The surface this binder covers is built mostly from target helices. Its middle is greasy, lined with leucine, isoleucine, valine and methionine. Around that lie aromatic side chains and charged ones of both signs, with acidic and basic residues often close together. The target is a terpene synthase metal-binding domain-containing protein from rosids, and enzymes of this family use aspartate-rich motifs to hold metal ions. Every structure and every binding outcome below is computed; none was measured.

Target sequence: MLQLLHRKELSEICRWWKDLDFQKKLPYARDRVVEDYFWILGVYFEPQYSLGRKILTKVIAMTSIMDDTYDSYATYDELVPYTNAIERWDIKCIDQLPKYMKLNYKALLDVYEEMEQLMAKDGRQYRVEYAKNAMIQVAQSFLMEAKWTLQNYKPSFEEFKANAL

Starting binder, a 67-residue minibinder: ESEKDREFMEKFDRKMQKAMEEVLRILEEKIDENGDDDDEEILKKLWKMLEMLRLIMIVMAPFARNQ

In silico complex, binder last:
Amino acid sequence: MLQLLHRKELSEICRWWKDLDFQKKLPYARDRVVEDYFWILGVYFEPQYSLGRKILTKVIAMTSIMDDTYDSYATYDELVPYTNAIERWDIKCIDQLPKYMKLNYKALLDVYEEMEQLMAKDGRQYRVEYAKNAMIQVAQSFLMEAKWTLQNYKPSFEEFKANAL
Amino acid sequence: ESEKDREFMEKFDRKMQKAMEEVLRILEEKIDENGDDDDEEILKKLWKMLEMLRLIMIVMAPFARNQ
Repeated sequence: MLQLLHRKELSEICRWWKDLDFQKKLPYARDRVVEDYFWILGVYFEPQYSLGRKILTKVIAMTSIMDDTYDSYATYDELVPYTNAIERWDIKCIDQLPKYMKLNYKALLDVYEEMEQLMAKDGRQYRVEYAKNAMIQVAQSFLMEAKWTLQNYKPSFEEFKANAL
Repeated sequence: ESEKDREFMEKFDRKMQKAMEEVLRILEEKIDENGDDDDEEILKKLWKMLEMLRLIMIVMAPFARNQ
């Protein structure tokens, strides 16, 4: 019974990932969706977490793409408007982004829109605002790290710590 | 109901941040004892893992039952 639920969840997540087609459209992005799902399943295995497991897998997948974008692929000049778009959390910002960033930005917003729709059924939709703010903070931290790398600046651990929280 | 959810999320996030800060304080003490540069890089990686854990728990909080 529980294994059938988990297999269905994974199938839906893999279809979502395949439909985004990031392997072709974002060649720098690693495909870790299956690994992410199983890691999450090890922590949240019960049936009541079914929707949460699917959303969280998608959020972690988007965070991994963001990490690769900030860390390895994008120029700092591209990352500034990308971070500003994440801070604004508005699909209309997509027009100011490079084509490859439009894809992951839209996908990120769509995951949180799905979360909002699910939480509205339980009257918990503003908990999603807390989750958006946490993601914004992650993006801002990534931008500062990218700035330090561009400048060949080695932050003290205290500076690194202050940036991450 | 929305006020209860706000209070829940604020308390939950505050508890997480305090726990992360305590883990960090302990890790900082280990670095100071040894003074190894490799230890600092390990500590930075561990801190980023704690940041990811906070994100995970915040995302899952909407799906958790209020306890």

On the target, Leu51, Ile55, Leu56, Val59, Ile60, Met115 and Met119 form much of the greasy middle. Asp67, Asp71, Asp122 and Glu145 supply negative charge, while Arg124, Arg127, Lys154 and Lys161 supply positive charge. Tyr126, Tyr130, Phe157 and Phe160 are the main aromatics. The binder lays two helices across this surface. Each round asks how a set of mutations compares with the incumbent, the best design so far.

### Round 1

Does combining E3M, D5W and R54E with M60F leave binding unchanged? The first two sites are in the binder's helix 1, the others in helix 2.

Prediction: No, binding goes down, and by a large margin, so the starting design remains the incumbent. In it, the binder's Asp5 forms a salt bridge with the target's Arg127 and also touches Tyr126. Arg54 hydrogen-bonds to Gln137, and Met60 lies against Tyr44, Tyr49, Gly52 and Leu56. Glu3 has no steady contact. The variant's placement is too uncertain for its new contacts to be read, so the loss cannot be assigned to any one mutation.

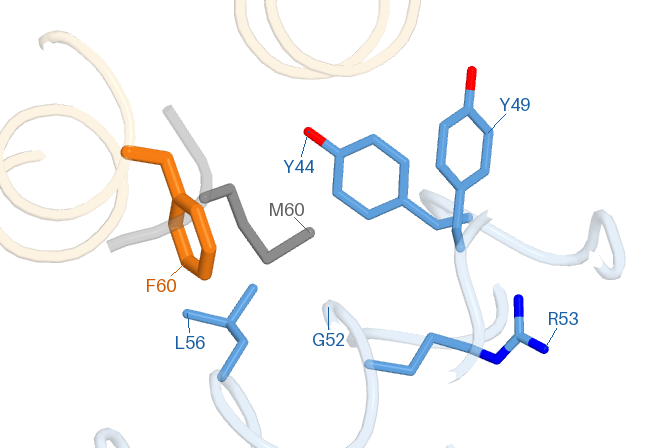
Binder mutation M60F, with the old side chain in gray, the new one in orange and the target's Tyr44, Tyr49, Gly52, Arg53 and Leu56 in blue. Throughout, dashed lines are the polar contacts of just the one model drawn; the description keeps to bonds found in a majority of the models.

### Round 2

For the variant carrying R6K in helix 1 and P62V near the end of helix 2, indicate the direction of any change in binding to the target.

Prediction: Upward; binding improves, and this variant becomes the incumbent. Binder residue 6 changes little: Arg6 rests on the target's Tyr126, while Lys6 only brushes Tyr130. At position 62, proline touches Met119 and Arg127; valine keeps both and adds Met115 and Val128. The backbone hydrogen bond from position 62 to Arg124 survives. Elsewhere, the binder's Lys48 gains a salt bridge with Asp67. A plausible inference is that valine's nonpolar side chain suits the methionines and valine there, though the two mutations were not separated.

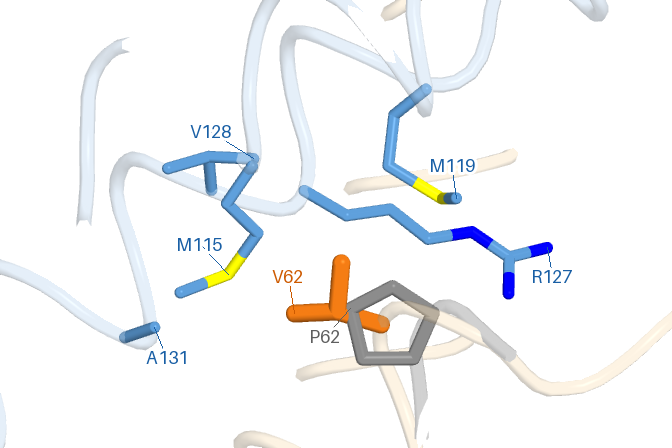
Binder mutation P62V beside the target's Met115, Met119, Arg127, Val128 and Ala131.

### Round 3

True or false: relative to the incumbent, F8V and E21P in helix 1, I56R in helix 2 and A64Y in the loop after it would together favor binding to the target.

Prediction: False; the set would disfavor binding, and the incumbent stays. The binder's Phe8 lies on the target's Arg127, which Val8 only grazes. Glu21 has no steady contact, and Pro21 adds just a light touch on Leu165. Ile56 sits among Trp39, Leu56 and Ile60; Arg56 loses Trp39. Tyr64 keeps the backbone hydrogen bonds to Arg124 and Arg127. One likely contributor is the charge that I56R places among nonpolar side chains, but four mutations share the result.

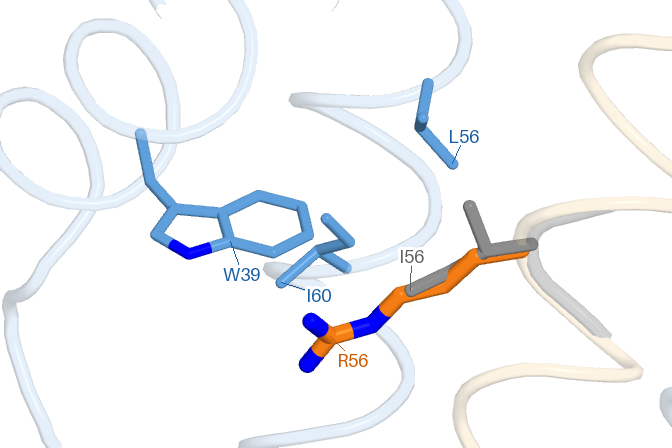
Binder mutation I56R beside the target's Trp39, Leu56 and Ile60.

### Round 4

Does the set R25D, K44R, W47K and E51Q leave binding unchanged? Residue 25 is in helix 1; the other three are in helix 2.

Prediction: No, binding goes up, and this variant becomes the incumbent. The binder's Arg25 had no steady contact, whereas Asp25 forms a salt bridge with the target's Lys161. Arg44 trades Lys44's packing on Phe157 and Phe160 for salt bridges with Asp71 and Glu145. Trp47 covers Phe157, Phe160, Lys161, Ala164 and Leu165; Lys47 keeps only Phe160 and Ala164 but gains a salt bridge with Glu145 and a hydrogen bond to Ser141. Gln51 hydrogen-bonds to Ser141 and to the backbone of Ala164, where Glu51 made only packing contacts. The inference is that better charge matching outweighs the lost aromatic contact, without showing which mutation matters most.

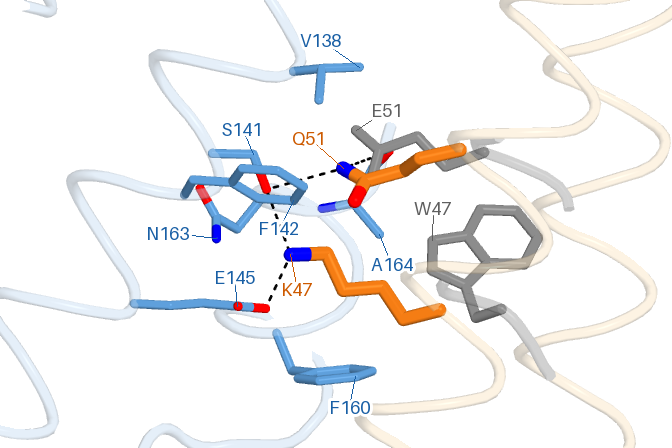
Binder mutations W47K and E51Q beside the target's Val138, Ser141, Phe142, Glu145, Phe160, Asn163 and Ala164.

### Round 5

For the E10A, R54L, A61L, R65W variant, indicate the direction of any change in binding to the target. The sites run from helix 1 through helix 2 to the closing loop.

Prediction: Downward; binding deteriorates, and the incumbent stays. The binder's Glu10 hydrogen-bonds to the target's Tyr130, which Ala10 merely grazes. Arg54 hydrogen-bonds to Gln137 and packs against Ala134; Leu54 retains only a faint touch on Ala134. Leu61 keeps the backbone hydrogen bond to Arg127. Trp65 gives up Arg65's salt bridge with Asp122 but makes a backbone hydrogen bond to Arg124. Losing polar partners at positions 10 and 54 may explain part of the decline.

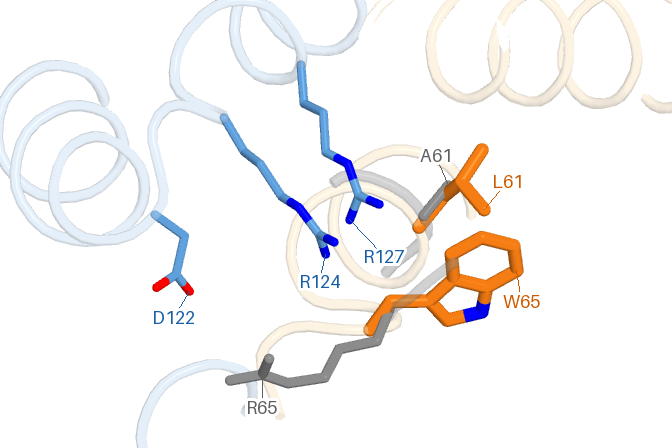
Binder mutations R65W and A61L beside the target's Asp122, Arg124 and Arg127.

### Round 6

True or false: relative to the incumbent, E40D and I56V, both in helix 2, would favor binding to the target.

Prediction: False; binding would be about the same, and the incumbent stays. The binder's Asp40 keeps Glu40's salt bridge with the target's Lys154, though not its packing there. Val56 still lies against Leu56 and Ile60, as Ile56 does. Both swaps preserve the character of the side chain, negative in one case and nonpolar in the other, which probably accounts for the small effect.

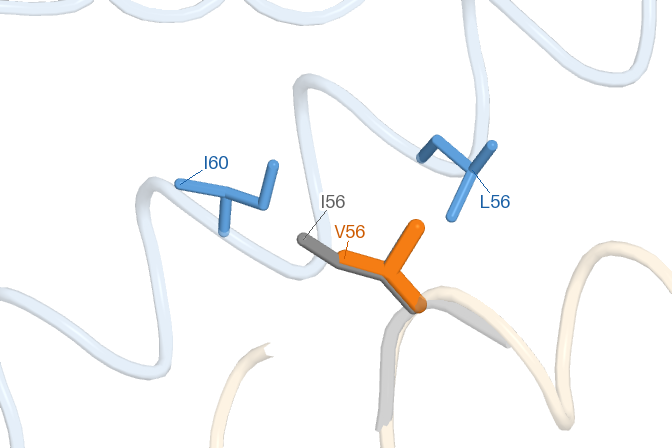
Binder mutation I56V beside the target's Leu56 and Ile60.

### Round 7

Does the set D5Q, F8G, E28V and K47L leave binding unchanged? The first three sites are in helix 1, the last in helix 2.

Prediction: No, binding goes down, and the incumbent stays. The binder's Gln5 loses Asp5's salt bridge with the target's Arg127 and touches Tyr126 instead. Gly8 has no steady contact, where Phe8 packed against Arg127. Val28 stays on Phe157. Leu47 reaches Phe157, Phe160, Lys161 and Leu165, but loses Lys47's salt bridge with Glu145 and hydrogen bond to Ser141. An uncharged leucine cannot pair with Glu145, a likely but unisolated part of the loss.

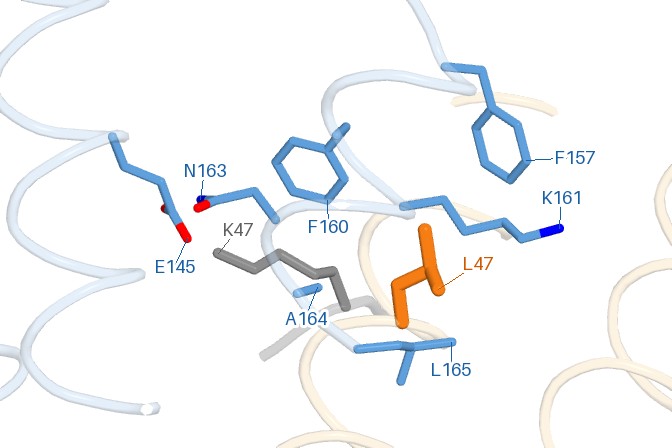
Binder mutation K47L beside the target's Glu145, Phe157, Phe160, Lys161, Asn163, Ala164 and Leu165.

### Round 8

For the L24W, K47R, L55Y, A64W variant, indicate the direction of any change in binding to the target. Position 24 is in helix 1, 47 and 55 are in helix 2, and 64 is in the loop.

Prediction: Downward; binding deteriorates by a large margin, and the incumbent stays. Yet the binder's Trp24 touches more of the target than Leu24 did, adding Phe157, Phe160, Ala164 and Leu165 to Lys161. Arg47 reproduces Lys47's contacts, and Trp64 keeps the backbone hydrogen bonds to Arg124 and Arg127. Tyr55 loses Thr63 and Val138 but gains Val59 and a hydrogen bond to Tyr112. Elsewhere, Glu21 loses its salt bridge with Lys161. These contacts do not explain so large a fall; crowding by the three bulkier side chains is only a possibility.

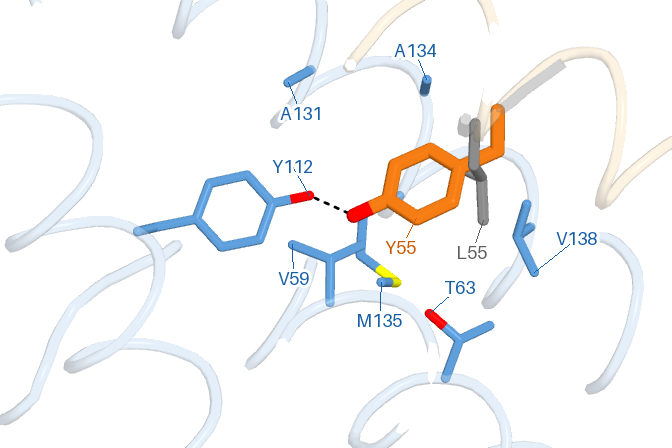
Binder mutation L55Y beside the target's Val59, Thr63, Tyr112, Ala131, Ala134, Met135 and Val138.

### Round 9

True or false: relative to the incumbent, E10D and Q17I, both in helix 1, would favor binding to the target.

Prediction: False; binding would be about the same, and the incumbent stays. The binder's Asp10 retains both the hydrogen bond to the target's Tyr130 and the packing against it. Gln17 has only slight contact with Gln137 and Leu165, while Ile17 settles more firmly on Leu165. That modest nonpolar gain brings no clear predicted benefit.

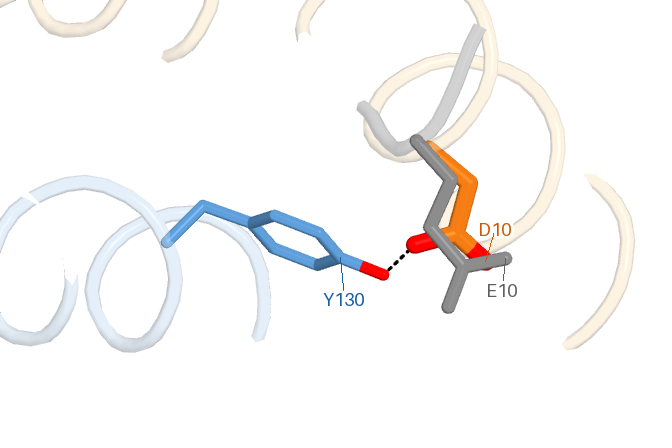
Binder mutation E10D beside the target's Tyr130.

### Round 10

Does adding L43A, L55I and M60I in helix 2 to E10D in helix 1 leave binding unchanged?

Prediction: Yes, roughly unchanged, and the incumbent stays. Asp10 again holds the target's Tyr130. The binder's Ala43 keeps Phe160 but loses Phe157. Ile55 keeps Met135 and Val138 while losing Thr63 and Ala134, and Ile60 keeps Leu56 while losing Val43 and Tyr44. All three helix 2 sites remain nonpolar, which may be why the trimmed contacts cost little.

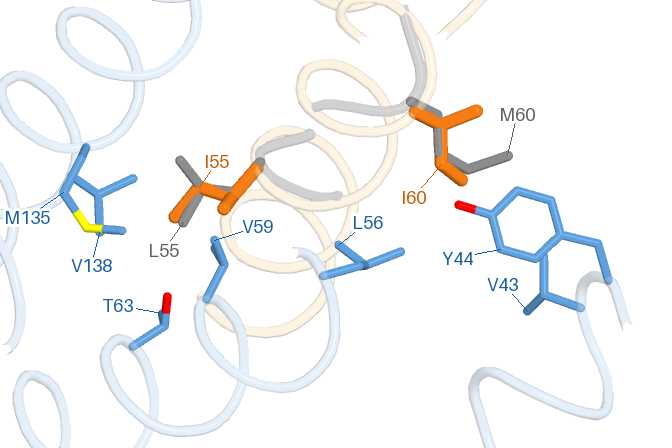
Binder mutations L55I and M60I beside the target's Val43, Tyr44, Leu56, Val59, Thr63, Met135 and Val138.

### Round 11

For the D5Y, R44M, M52F, I56V variant, indicate the direction of any change in binding to the target. Position 5 is in helix 1, the rest in helix 2.

Prediction: No clear directional change, and the incumbent stays. The binder's Tyr5 loses the salt bridge with the target's Arg127 but packs against Tyr126, Arg127 and Tyr130. Met44 gives up salt bridges with Asp71 and Glu145, resting on Glu145 and Phe160 instead. Phe52 keeps Thr63 and swaps Ile60 for Ser64. Val56 keeps Leu56 and Ile60 and adds Trp39. New packing may offset the lost charge pairs.

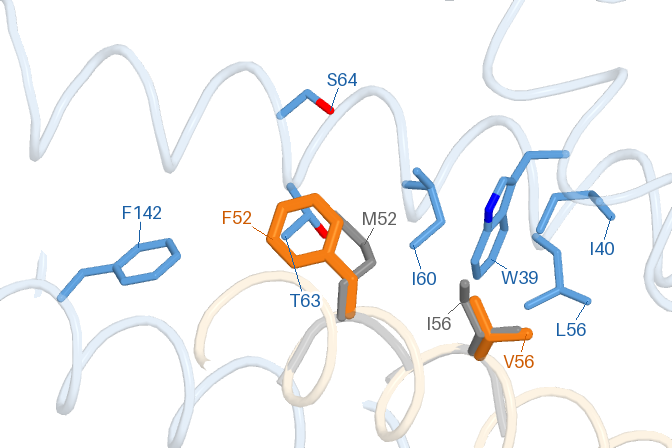
Binder mutations I56V and M52F beside the target's Trp39, Ile40, Leu56, Ile60, Thr63, Ser64 and Phe142.

### Round 12

True or false: relative to the incumbent, the helix 2 set K48H, M52T, I56V and V62Q would favor binding to the target.

Prediction: False; it would disfavor binding by a large margin, and the incumbent stays. The binder's Lys48 has salt bridges with the target's Asp67 and Asp71; His48 has hydrogen bonds to Asp67 and Glu145 instead. Thr52 loses Ile60, and Val56 keeps its contacts. Gln62 loses Met119, and its backbone hydrogen bond shifts from Arg124 to Arg127. A polar glutamine probably suits the methionines less well than valine, but the set does not isolate that effect.

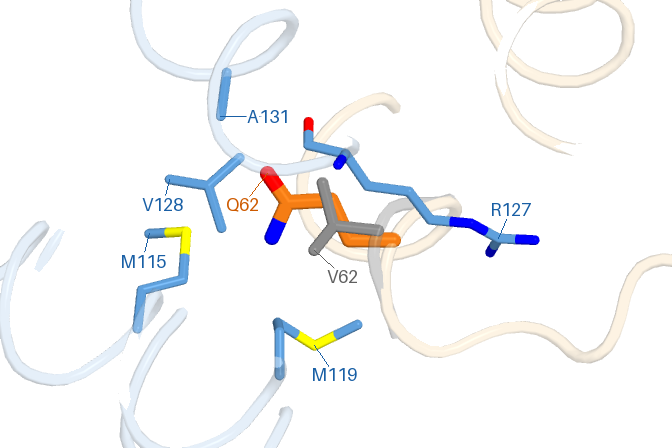
Binder mutation V62Q beside the target's Met115, Met119, Arg127, Val128 and Ala131.

### Round 13

Does the set E10D, L55I, A64Q and R65P leave binding unchanged? It spans helix 1, helix 2 and, for the last two, the closing loop.

Prediction: Yes, roughly unchanged, and the incumbent stays. Asp10 and Ile55 behave as they did in round 10. The binder's Gln64 keeps the backbone hydrogen bonds to the target's Arg124 and Arg127. Pro65 loses Arg65's salt bridge with Asp122, but also removes a positive charge lying close to Arg124. Those two effects may largely cancel.

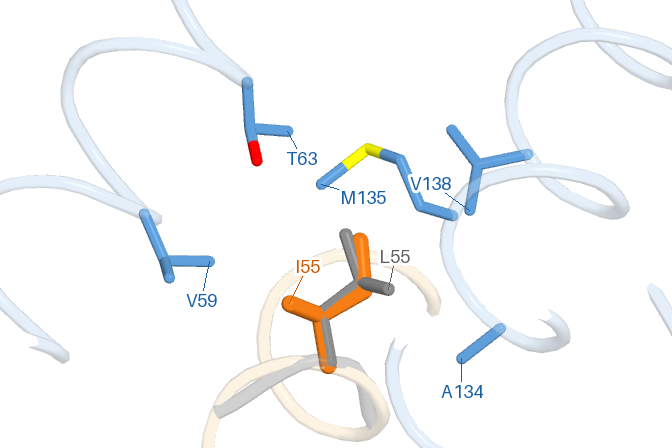
Binder mutation L55I beside the target's Val59, Thr63, Ala134, Met135 and Val138.

### Round 14

For the variant with Q17K in helix 1 and A61K in helix 2, indicate the direction of any change in binding to the target.

Prediction: No clear directional change, and the incumbent stays. The binder's Lys17 gains hydrogen bonds to the target's Gln137 and to the backbone of Leu165, and packs on Leu165. Lys61 keeps its backbone hydrogen bond to Arg127. Meanwhile Arg44 loses its salt bridges with Asp71 and Glu145, which may offset the gains at position 17.

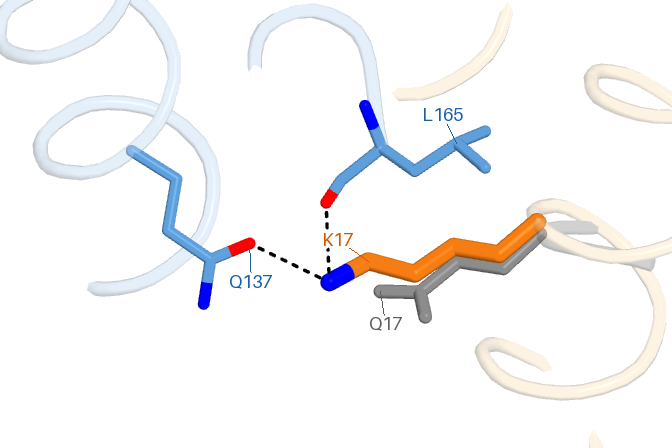
Binder mutation Q17K beside the target's Gln137 and Leu165.

### Round 15

True or false: relative to the incumbent, M9Q in helix 1 and Q51L in helix 2 would favor binding to the target.

Prediction: False; the pair would disfavor binding, and the incumbent stays. The binder's Gln9 keeps the target's Tyr130 but loses Arg127. Gln51 hydrogen-bonds to Ser141 and to the backbone of Ala164; Leu51 has only faint contact with Val138, Ser141, Phe142 and Ala164. Leucine's side chain cannot form hydrogen bonds, a likely contributor, though M9Q may share the blame.

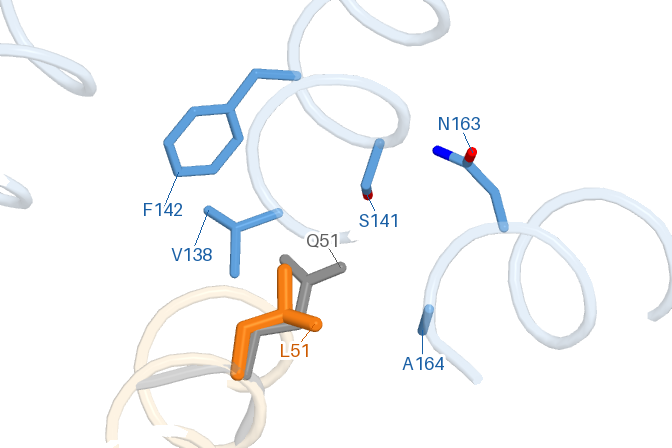
Binder mutation Q51L beside the target's Val138, Ser141, Phe142, Asn163 and Ala164.

### Round 16

Does pairing Q17N in helix 1 with V59I in helix 2 leave binding unchanged?

Prediction: Yes, roughly unchanged, and the incumbent stays. The binder's Asn17 has only a slight touch on the target's Leu165, much as Gln17 did. Ile59 keeps Leu56 and Met115 and adds Val59. The larger nonpolar side chain is accepted without a clear gain, perhaps because Leu55 loses Met135 and Val138 at the same time.

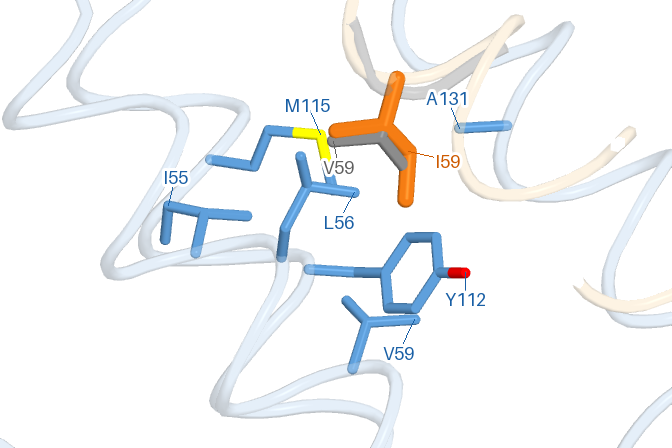
Binder mutation V59I beside the target's Ile55, Leu56, Val59, Tyr112, Met115 and Ala131.

### Round 17

For the E28N, L55I, R65P, N66S variant, indicate the direction of any change in binding to the target. Position 28 is in helix 1, 55 in helix 2, and 65 and 66 in the loop.

Prediction: No clear directional change, and the incumbent stays. The binder's Asn28 still packs on the target's Phe157, and Ser66 still hydrogen-bonds to Arg127. Ile55 keeps Met135 and Val138. Pro65 again loses the salt bridge with Asp122. Most of the replaced side chains keep a main partner, which fits the small effect.

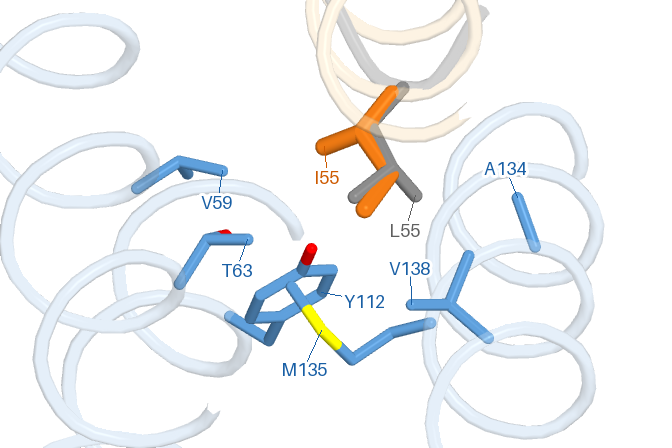
Binder mutation L55I beside the target's Val59, Thr63, Tyr112, Ala134, Met135 and Val138.

### Round 18

True or false: relative to the incumbent, E21G in helix 1 and R44L in helix 2 would favor binding to the target.

Prediction: False; binding would be about the same, and the incumbent stays. The binder's Gly21 loses Glu21's salt bridge with the target's Lys161 and barely contacts that residue or Leu165. Leu44 packs on Glu145 but loses the salt bridges with Asp71 and Glu145. Asp25 also pairs with Lys161 in the incumbent, which may cushion the loss at position 21.

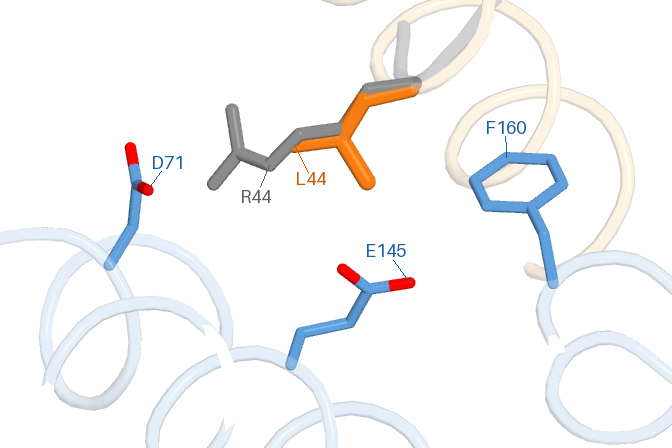
Binder mutation R44L beside the target's Asp71, Glu145 and Phe160.

### What this target wants

The best design overall is the round 4 variant, which carries R6K, R25D, K44R, W47K, E51Q and P62V relative to the start. Its binding is predicted to be far stronger than the starting design's.

Final binder: ESEKDKEFMEKFDRKMQKAMEEVLDILEEKIDENGDDDDEEILRKLKKMLQMLRLIMIVMAVFARNQ

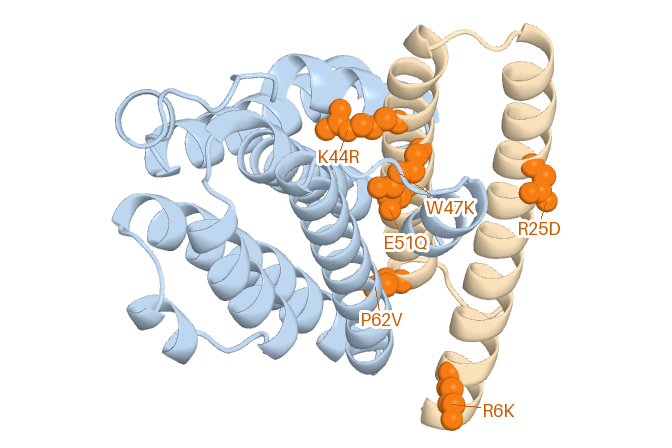
The whole final complex, with the target in pale blue, the binder in pale orange and the side chains that differ from the start as orange spheres.

The predictions favor a nonpolar stripe along the binder's helix 2, at positions 55, 56, 59, 60, 62 and 63, over the target's greasy middle. Isoleucine at 55, 59 or 60 and valine at 56 are tolerated in the sets tried. Arginine at 56 and glutamine at 62 appear only in losing sets, so charged or polar groups there look risky. So does added bulk: M60F and L55Y each belong to a set that fell badly.

Beside that stripe, the predictions favor polar side chains matched to their partners. Lysine at 47 faces Glu145, lysine at 48 faces Asp67 and Asp71, and glutamine at 51 meets Ser141 and Ala164. Replacing any of these coincided with a loss, though always alongside other mutations. Aspartate at 25 can pair with Lys161. Arginine at 44 looks less critical, since methionine and leucine were tolerated despite losing its salt bridges.

On helix 1, an acidic residue at 10 keeps Tyr130, and phenylalanine at 8 covers Arg127; smaller replacements at 8 occurred only in losing sets. Position 5 accepts tyrosine as well as aspartate in the sets tried. Position 17 is permissive, and position 65 tolerates proline. The broad lesson is to keep the center nonpolar without overfilling it, match charges around it, and not count a new contact as a gain in itself.